# Single replacements in a nanobody against a sulfur carrier protein

The target was the sulfur carrier protein of Bizionia paragorgiae.

Target sequence: MITITVNEKKHSFSHPITLLEVLNQLDSVQNGIAIAINNTIIQKRKWPETTLENNDDVLIITATQGG

Starting nanobody, numbered sequentially rather than by an antibody scheme: EVQLVESGGGLVQAGDSLRLSCTASGRTSDILFVAWFRQAPGKEREFVSVIRAKDRSTDYADSVRGRFSISADSAKNTVYLQMNSLKPEDTAVYYCAVLLRGRRLSGRAFGEFDHWGQGTQVTVSS

Here is the predicted structure of the unmutated complex.
């Protein structure tokens, strides 16, 4: 299990897990967004191959405010 | 505090180019990301492009990739959005926004963008 932060909210996942898999499990919109991990922009083409690590800080950049 | 002013919007024809500017003033040293968003009539505001201030790395929404380019002139505290091959579907109010690094002085739970400009209208006629 790893714990990451997505937009300031903690989430736990079985490892290994990719950024795309995290978005799918969170049922996140995948069009019209950008993503940074630890303040580094991760281009969309790299999401399926980017593996998350414990304590990673994921920022989903969108116009939609979290509710 | 950071203040943002957009400029460069206007009425153009399909296929034309337009360059938007977003000039920041105030405490600009804390800016982590600058992003452009847009909102068409009757639609939700959507992400267009983002630039990381430190290393100028970028990303784009798929609908604008290859046509739009974001850049920065740090000497002028200005971020540009170059919009080429404009389509009627690009018609919207365009907003710039900044995300500040570090503290959540307001206590917000999400990495919301901290400051927004007033918007500039882009209209693309066929």
């Amino acid at each position: 299990m790893i714990t990451i932060t997505v937009n300031e909210k903690k989430h736990s996942f079985s490892h290994p897990i990719t950024l795309l898999e995290v978005l799918n499990q969170l049922d996140s919109v995948q069009n019209g967004i950008a993503i940074a991990i630890n303040n580094t922009i991760i281009q969309k083409r790299k999401w399926p191959e980017t593996t998350l690590e414990n304590n990673d800080d994921v920022l989903i950049i969108t116009a939609t405010q979290g509710g | 505090e950071v203040q943002l002013v957009e400029s460069g919007g206007g009425l153009v024809q399909a296929g034309d180019s337009l360059r938007l500017s977003c000039t920041a003033s105030g405490r600009t040293s804390d800016i982590l990301f600058v992003a452009w968003f847009r909102q068409a009539p009757g639609k939700e505001r959507e992400f267009v492009s983002v630039i990381r201030a430190k290393d100028r790395s970028t990303d784009y929404a798929d609908s604008v990739r290859g046509r739009f380019s974001i850049s920065a002139d740090s000497a002028k505290n200005t971020v540009y959005l170059q919009m080429n091959s404009l389509k009627p579907e690009d018609t919207a109010v365009y907003y710039c926004a900044v995300l500040l690094r570090g503290r959540r002085l307001s206590g917000r739970a999400f990495g919301e963008f901290d400051h927004w400009g007033q918007g500039t209208q882009v209209t693309v006629s066929s």

All structures and effects on binding described here were computed by a predictive model, not measured at the bench.

## 1. p.Arg52Phe

The first variant put an aromatic ring in place of Arg52 in the binder's CDR2. The starting design had no reliable placement on the target, so the arginine had no assignable partners. The replacement was predicted to be tolerated, with no real change. The placement stayed uncertain, and the starting design remained the current lead.

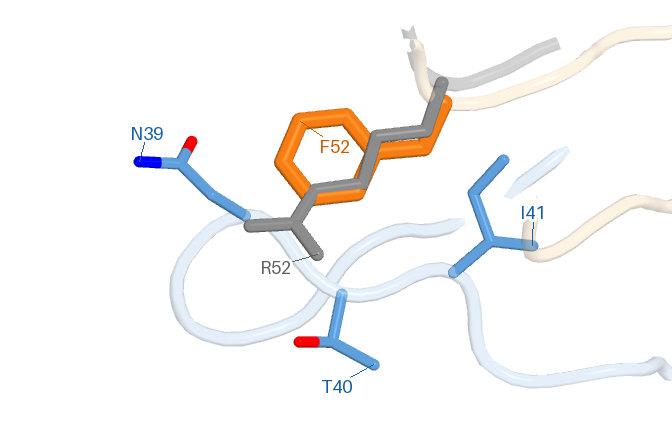
Close-up of p.Arg52Phe, with the old side chain in gray, the new one in orange, and target Asn39, Thr40 and Ile41 in blue. Only one of the repeated predictions is pictured each time, with dashes for its possible hydrogen bonds; the text counts only contacts that most of the models share.

## 2. p.Arg104His

In CDR3, Arg104, likewise without defined contacts, became histidine. The modelled interaction was essentially unchanged. There was still no trustworthy complex to interpret, and the replacement was dropped.

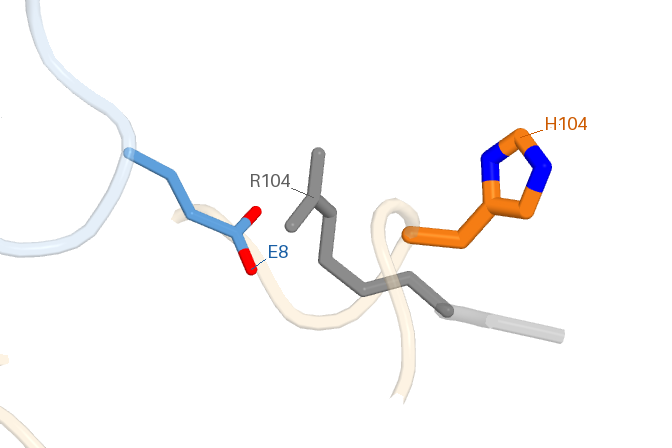
The p.Arg104His replacement with target Glu8.

## 3. p.Glu112Leu

Leucine replaced the acidic Glu112 of CDR3, whose partners were also undefined. The modelled interface improved. The nanobody now took up a confident position, with its Leu112 packed against target Leu59. Exchanging a carboxylate for a hydrocarbon probably made this loop easier to bury against a nonpolar surface. This variant became the current lead.

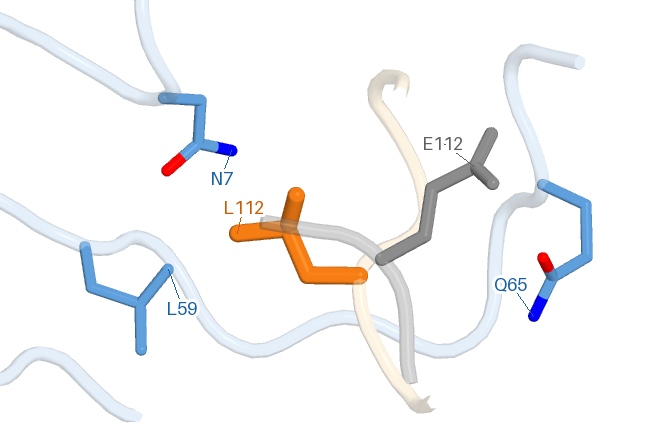
The p.Glu112Leu replacement with target Asn7, Leu59 and Gln65.

## 4. p.Phe33Tyr

Phe33 in CDR1 rested against target Ala36, Asn39, Ile41 and Leu59, and tyrosine added a hydroxyl to its ring. The result was a predicted loss, so phenylalanine stayed. The variant no longer had a well-defined position on the target, perhaps because the hydroxyl was costly to bury in a mostly hydrophobic patch.

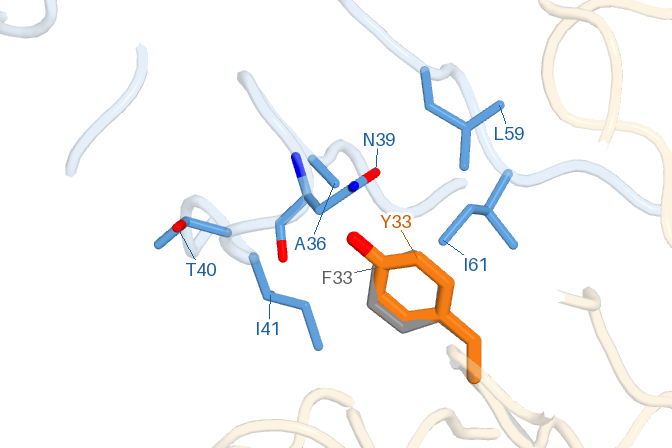
The p.Phe33Tyr variant laid onto the earlier design's pose, with target Ala36, Asn39, Thr40, Ile41, Leu59 and Ile61.

## 5. p.Val50Phe

Val50 in CDR2, which packed against target Ile41, was enlarged to phenylalanine. The modelled interaction got weaker, and the complex could no longer be placed with confidence. The ring plausibly needed more room than the space beside target Ile41 offered. The current lead kept its valine.

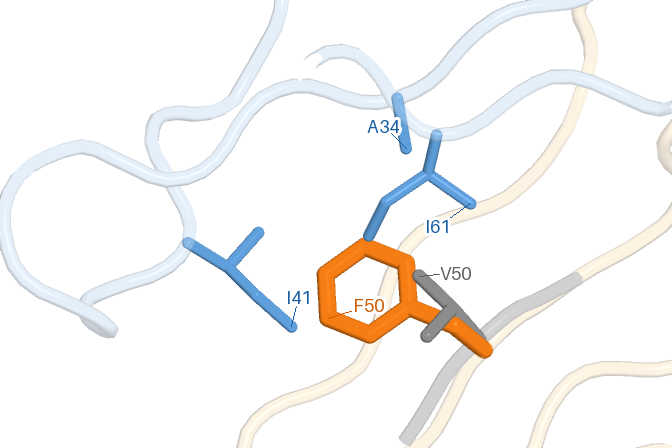
The p.Val50Phe variant superposed on the earlier design's pose, with target Ala34, Ile41 and Ile61.

## 6. p.Phe33Trp

Tryptophan took the place of binder Phe33, the ring lying on target Ala36, Asn39, Ile41 and Leu59. This was predicted to be severely damaging and was not kept. No dependable pose remained to show why, though the larger indole may have been hard to seat in the interface as it then stood.

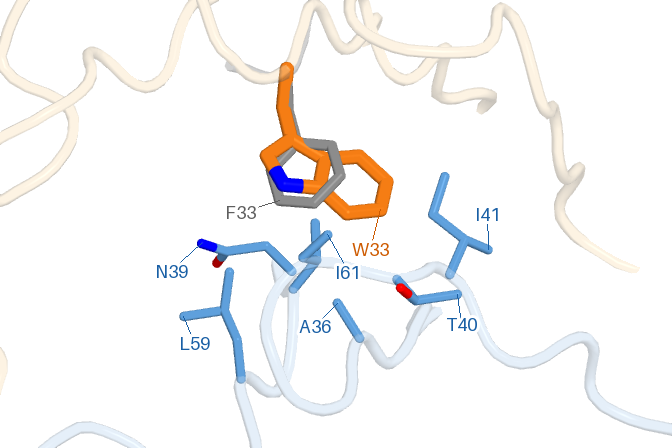
The p.Phe33Trp variant laid onto the earlier design's pose, with target Ala36, Asn39, Thr40, Ile41, Leu59 and Ile61.

## 7. p.Arg52Leu

In the current lead, Arg52 packed against target Asn39 and hydrogen-bonded to its backbone. With leucine there, the modelled interface deteriorated. Leu52 only grazed target Asn39 and Ile41, and binder Phe33 lost its contact with that asparagine, although binder Asp59 gained one with the isoleucine. The likely cost was the hydrogen bond, which a leucine side chain cannot make. Arginine was retained.

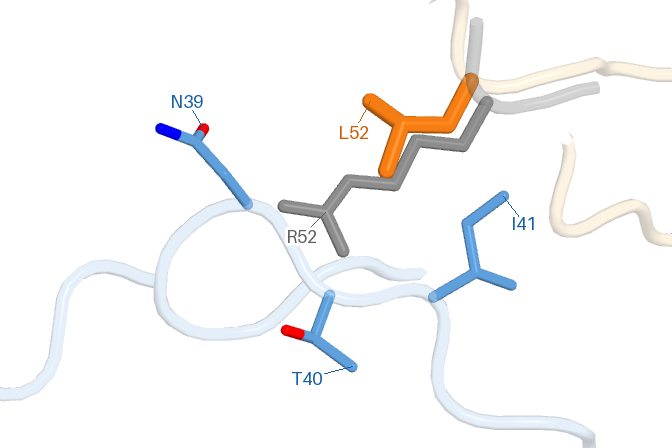
The p.Arg52Leu replacement with target Asn39, Thr40 and Ile41.

## 8. p.Thr58Tyr

Thr58 in CDR2, whose backbone hydrogen-bonded to target Gln43, became tyrosine. A large predicted gain followed, making this the current lead.

Tyr58 both packed against target Gln43 and hydrogen-bonded to it. Nearby, binder Asp55 gained a hydrogen bond to target Thr40, while binder Ser57 packed against that threonine and bonded to the backbone of target Ile41. Binder Arg45 and Phe47 gave up packing on target Ala63 and Ile61, respectively. The broad ring seems to have helped CDR2 settle along this stretch of the target, outweighing those framework losses.

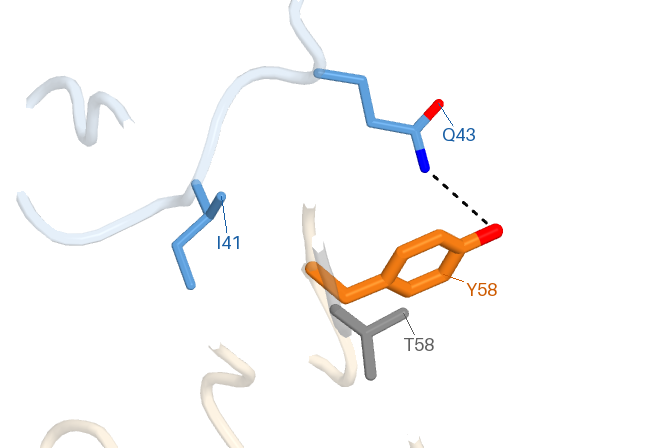
The p.Thr58Tyr replacement with target Ile41 and Gln43.

## 9. p.Leu99Arg

Leu99 in CDR3 made only glancing contact with target Leu59 and was exchanged for arginine. This was predicted to be advantageous and was carried forward. Arg99 packed against target Leu59, and binder Phe47 regained its contact with target Ile61. No salt bridge appeared, so the benefit may have come from arginine's longer reach more than from its charge.

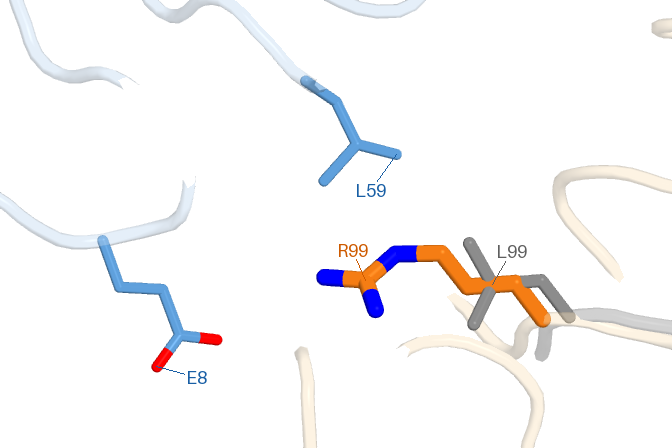
The p.Leu99Arg replacement with target Glu8 and Leu59.

## 10. p.Phe33Trp

Tryptophan again replaced Phe33, now in a binder carrying Tyr58 and Arg99, where the phenyl ring touched target Ala36, Asn39, Ile41, Leu59 and Ile61. The replacement was predicted to be tolerated but offered no advantage, and the current lead stood.

Trp33 kept the same partners and added a hydrogen bond to the backbone of target Asn39. Binder Arg52 gained a bond to target Thr40, while binder Arg99 lost its packing on target Leu59. The contrast with variant 6 suggested that a better-anchored interface could absorb bulk that had previously unsettled it.

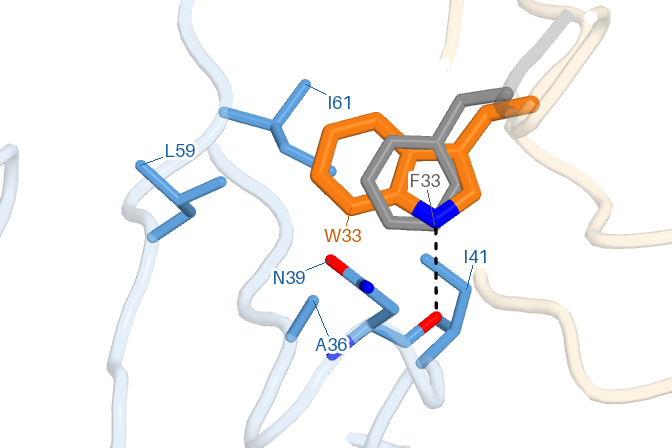
The p.Phe33Trp replacement with target Ala36, Asn39, Ile41, Leu59 and Ile61.

## 11. p.Ala109Ser

Ala109 in CDR3, which just brushed the target's terminal Gly67, became serine. Neither a gain nor a loss was predicted, and alanine stayed. The serine found no consistent partner, as might be expected at the fringe of an interface.

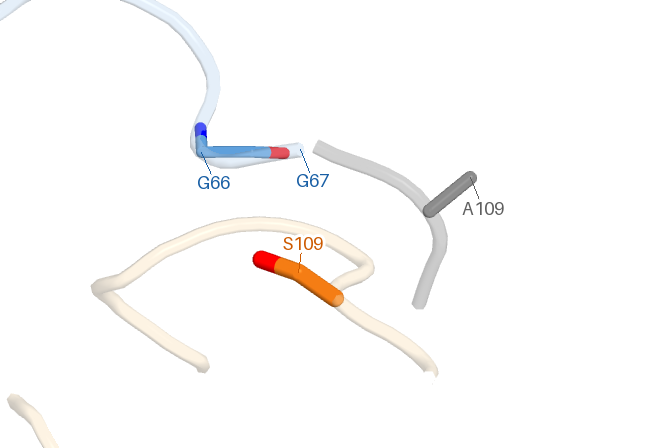
The p.Ala109Ser replacement, with the old binder laid onto the new pose and target Gly66 and Gly67 drawn.

## 12. p.Val50Trp

Binder Val50, by now packed against target Ile41 and Ile61, was changed to tryptophan. The modelled interface deteriorated sharply, and the variant was set aside.

The indole reached target Ala34, Ile35 and Ala36 as well as both isoleucines. However, binder Phe33 lost target Ala36 and Ile61, and binder Leu32 lost target Asn39. Tryptophan apparently competed with CDR1 for the same surface. Together with the phenylalanine result, this argued for a compact side chain at position 50.

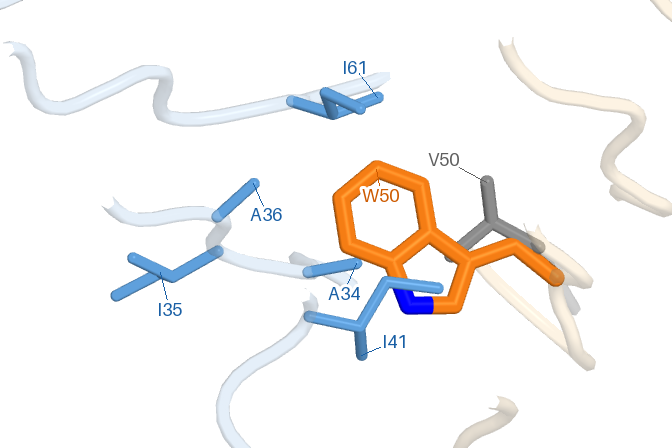
The p.Val50Trp replacement with target Ala34, Ile35, Ala36, Ile41 and Ile61.

## 13. p.Ser57Leu

Ser57 in CDR2 lay against target Ile41 and hydrogen-bonded to its backbone. Replacing it with leucine was predicted to be damaging, so serine was kept. Leu57 scarcely met target Thr40 and Ile41. Binder Asp55 lost its bond to target Thr40, though binder Arg52 gained one, and binder Tyr58 came away from target Gln43. A small polar residue here probably let the loop lie close enough for its neighbours to engage.

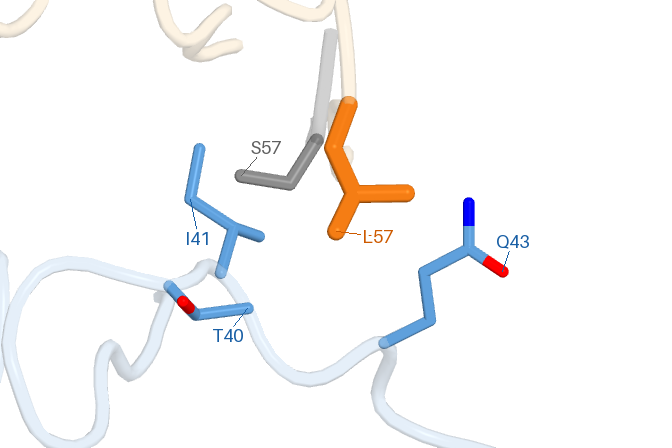
The p.Ser57Leu replacement with target Thr40, Ile41 and Gln43.

## 14. p.Arg52Asn

Binder Arg52, still packed against target Asn39 and bonded to its backbone, was shortened to asparagine. The modelled interaction got stronger, and this variant became the current lead. Asn52 preserved the hydrogen bond without the packing. Read alongside the leucine variant, this suggested that the bond was what mattered, and that a short amide supplied it at less cost than a long, flexible, charged chain.

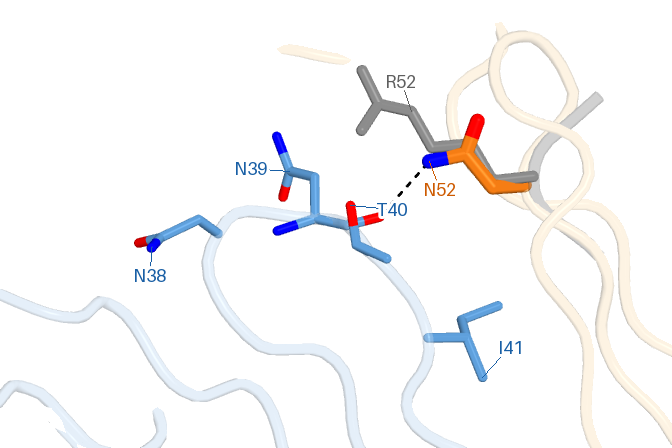
The p.Arg52Asn replacement with target Asn38, Asn39, Thr40 and Ile41.

## 15. p.Phe110Gln

Phe110 in CDR3 skimmed Gln65 and Gly66 in the target's tail and was replaced by glutamine. Predicted binding stayed about level, leaving the current lead in place. Gln110 made only faint contact with target Gly66, and binder Asp62 lost its packing on target Lys44. The aromatic ring had apparently contributed little.

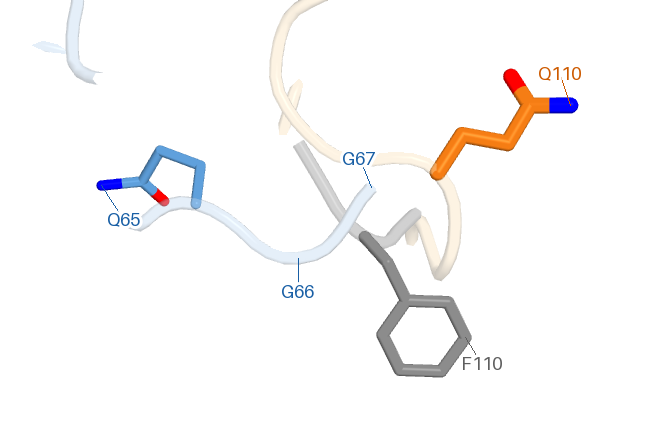
The p.Phe110Gln replacement with target Gln65, Gly66 and Gly67.

## 16. p.Phe110Trp

The same Phe110, lightly touching target Gln65 and Gly66, was enlarged to tryptophan. This was predicted to be neutral and was not adopted. Trp110 merely brushed target Gln65, so the bigger ring seemed to find little to pack against. A new hydrogen bond from the backbone of binder Ser106 to target Glu8 brought no evident benefit.

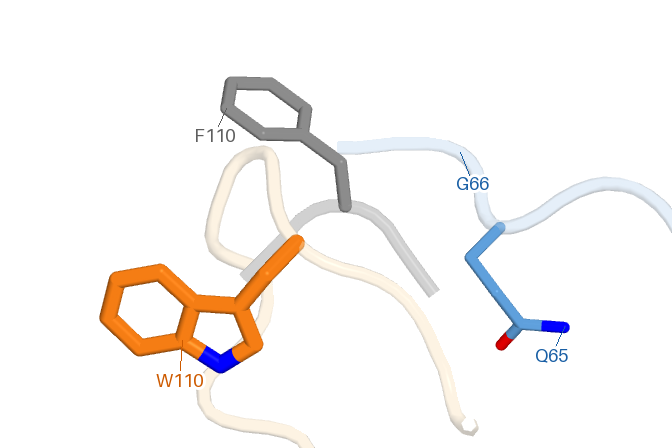
The p.Phe110Trp replacement with target Gln65 and Gly66.

## 17. p.Phe110Val

Valine put a small branched group where binder Phe110 had grazed target Gln65 and Gly66. The modelled interface held steady, and phenylalanine remained. Val110 hardly reached target Gly66. With polar, bulky and small replacements all behaving alike, this position probably bore little of the interaction.

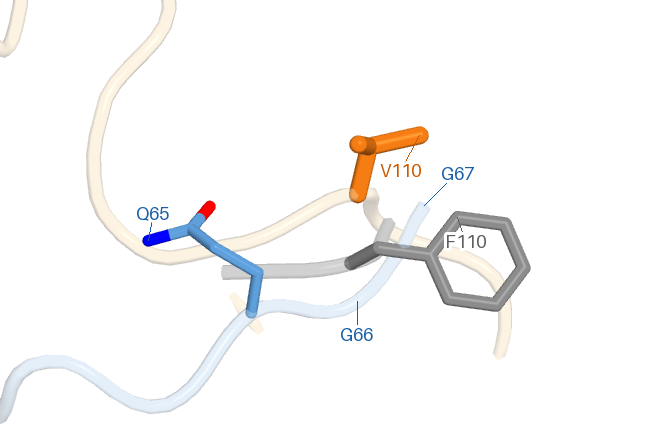
The p.Phe110Val replacement with target Gln65, Gly66 and Gly67.

## 18. p.Leu105Lys

Leu105 in CDR3 packed against target Asn7 and Glu8, and its backbone hydrogen-bonded to the glutamate. Lysine in its place was predicted to be tolerated, without displacing the current lead. Lys105 held no lasting contact with the target, and binder Asp62 lost its packing on target Lys44. The contacts did not explain the unchanged outcome, unless these peripheral interactions were worth little.

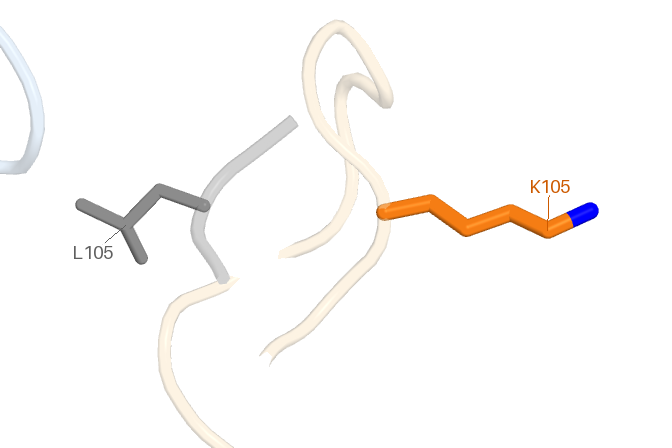
The p.Leu105Lys replacement, with the old binder laid onto the new pose and no target residue near enough to draw.

## The resulting design and what the predictions favored

The best design overall carried p.Arg52Asn, p.Thr58Tyr, p.Leu99Arg and p.Glu112Leu. It showed a large predicted gain over the start and had a confidently modelled interface.

Final sequence: EVQLVESGGGLVQAGDSLRLSCTASGRTSDILFVAWFRQAPGKEREFVSVINAKDRSYDYADSVRGRFSISADSAKNTVYLQMNSLKPEDTAVYYCAVRLRGRRLSGRAFGLFDHWGQGTQVTVSS

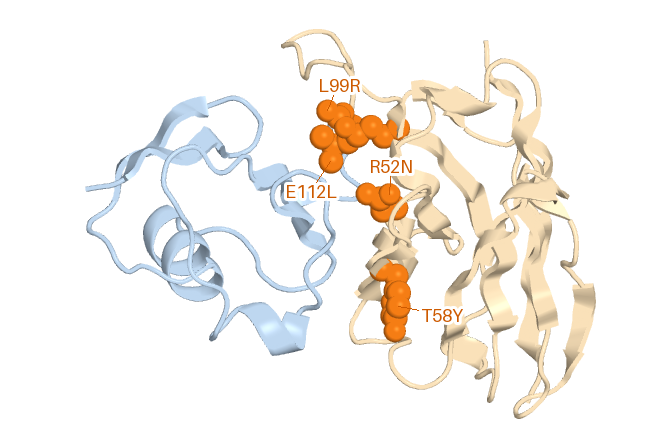
The whole final complex, with the target in pale blue, the binder in pale orange, and side chains that differ from the start as orange spheres.

The predictions favored close-fitting nonpolar cover for target Ala36, Ile41, Leu59 and Ile61. Binder Phe33 spanned that patch, with a compact Val50 beside it on target Ile41. Binder Arg99 reached target Leu59, while binder Leu112 ended up alongside Phe113 on target Ile61. Around this core, untested framework residues added contacts: Phe47 on target Gly32 to Ala34, Phe37 and Arg45 at target Ala63, and Asp62 in a salt bridge with target Lys44.

Along target Asn39 to Gln43, the predictions favored a hydrogen-bonding CDR2, with a short amide at binder position 52, a small hydroxyl side chain at 57 and tyrosine at 58, supported by Asp55. Binder positions 105, 109 and 110 were indifferent to the replacements tried.

The choices to avoid in the binder, by these predictions, were aromatic bulk at 50, leucine in place of the hydrogen-bonding residues at 52 and 57, and glutamate at 112. At 33, phenylalanine was the safest ring: tyrosine and tryptophan both brought predicted losses early on, and tryptophan was merely tolerated once the surrounding modelled interface had improved.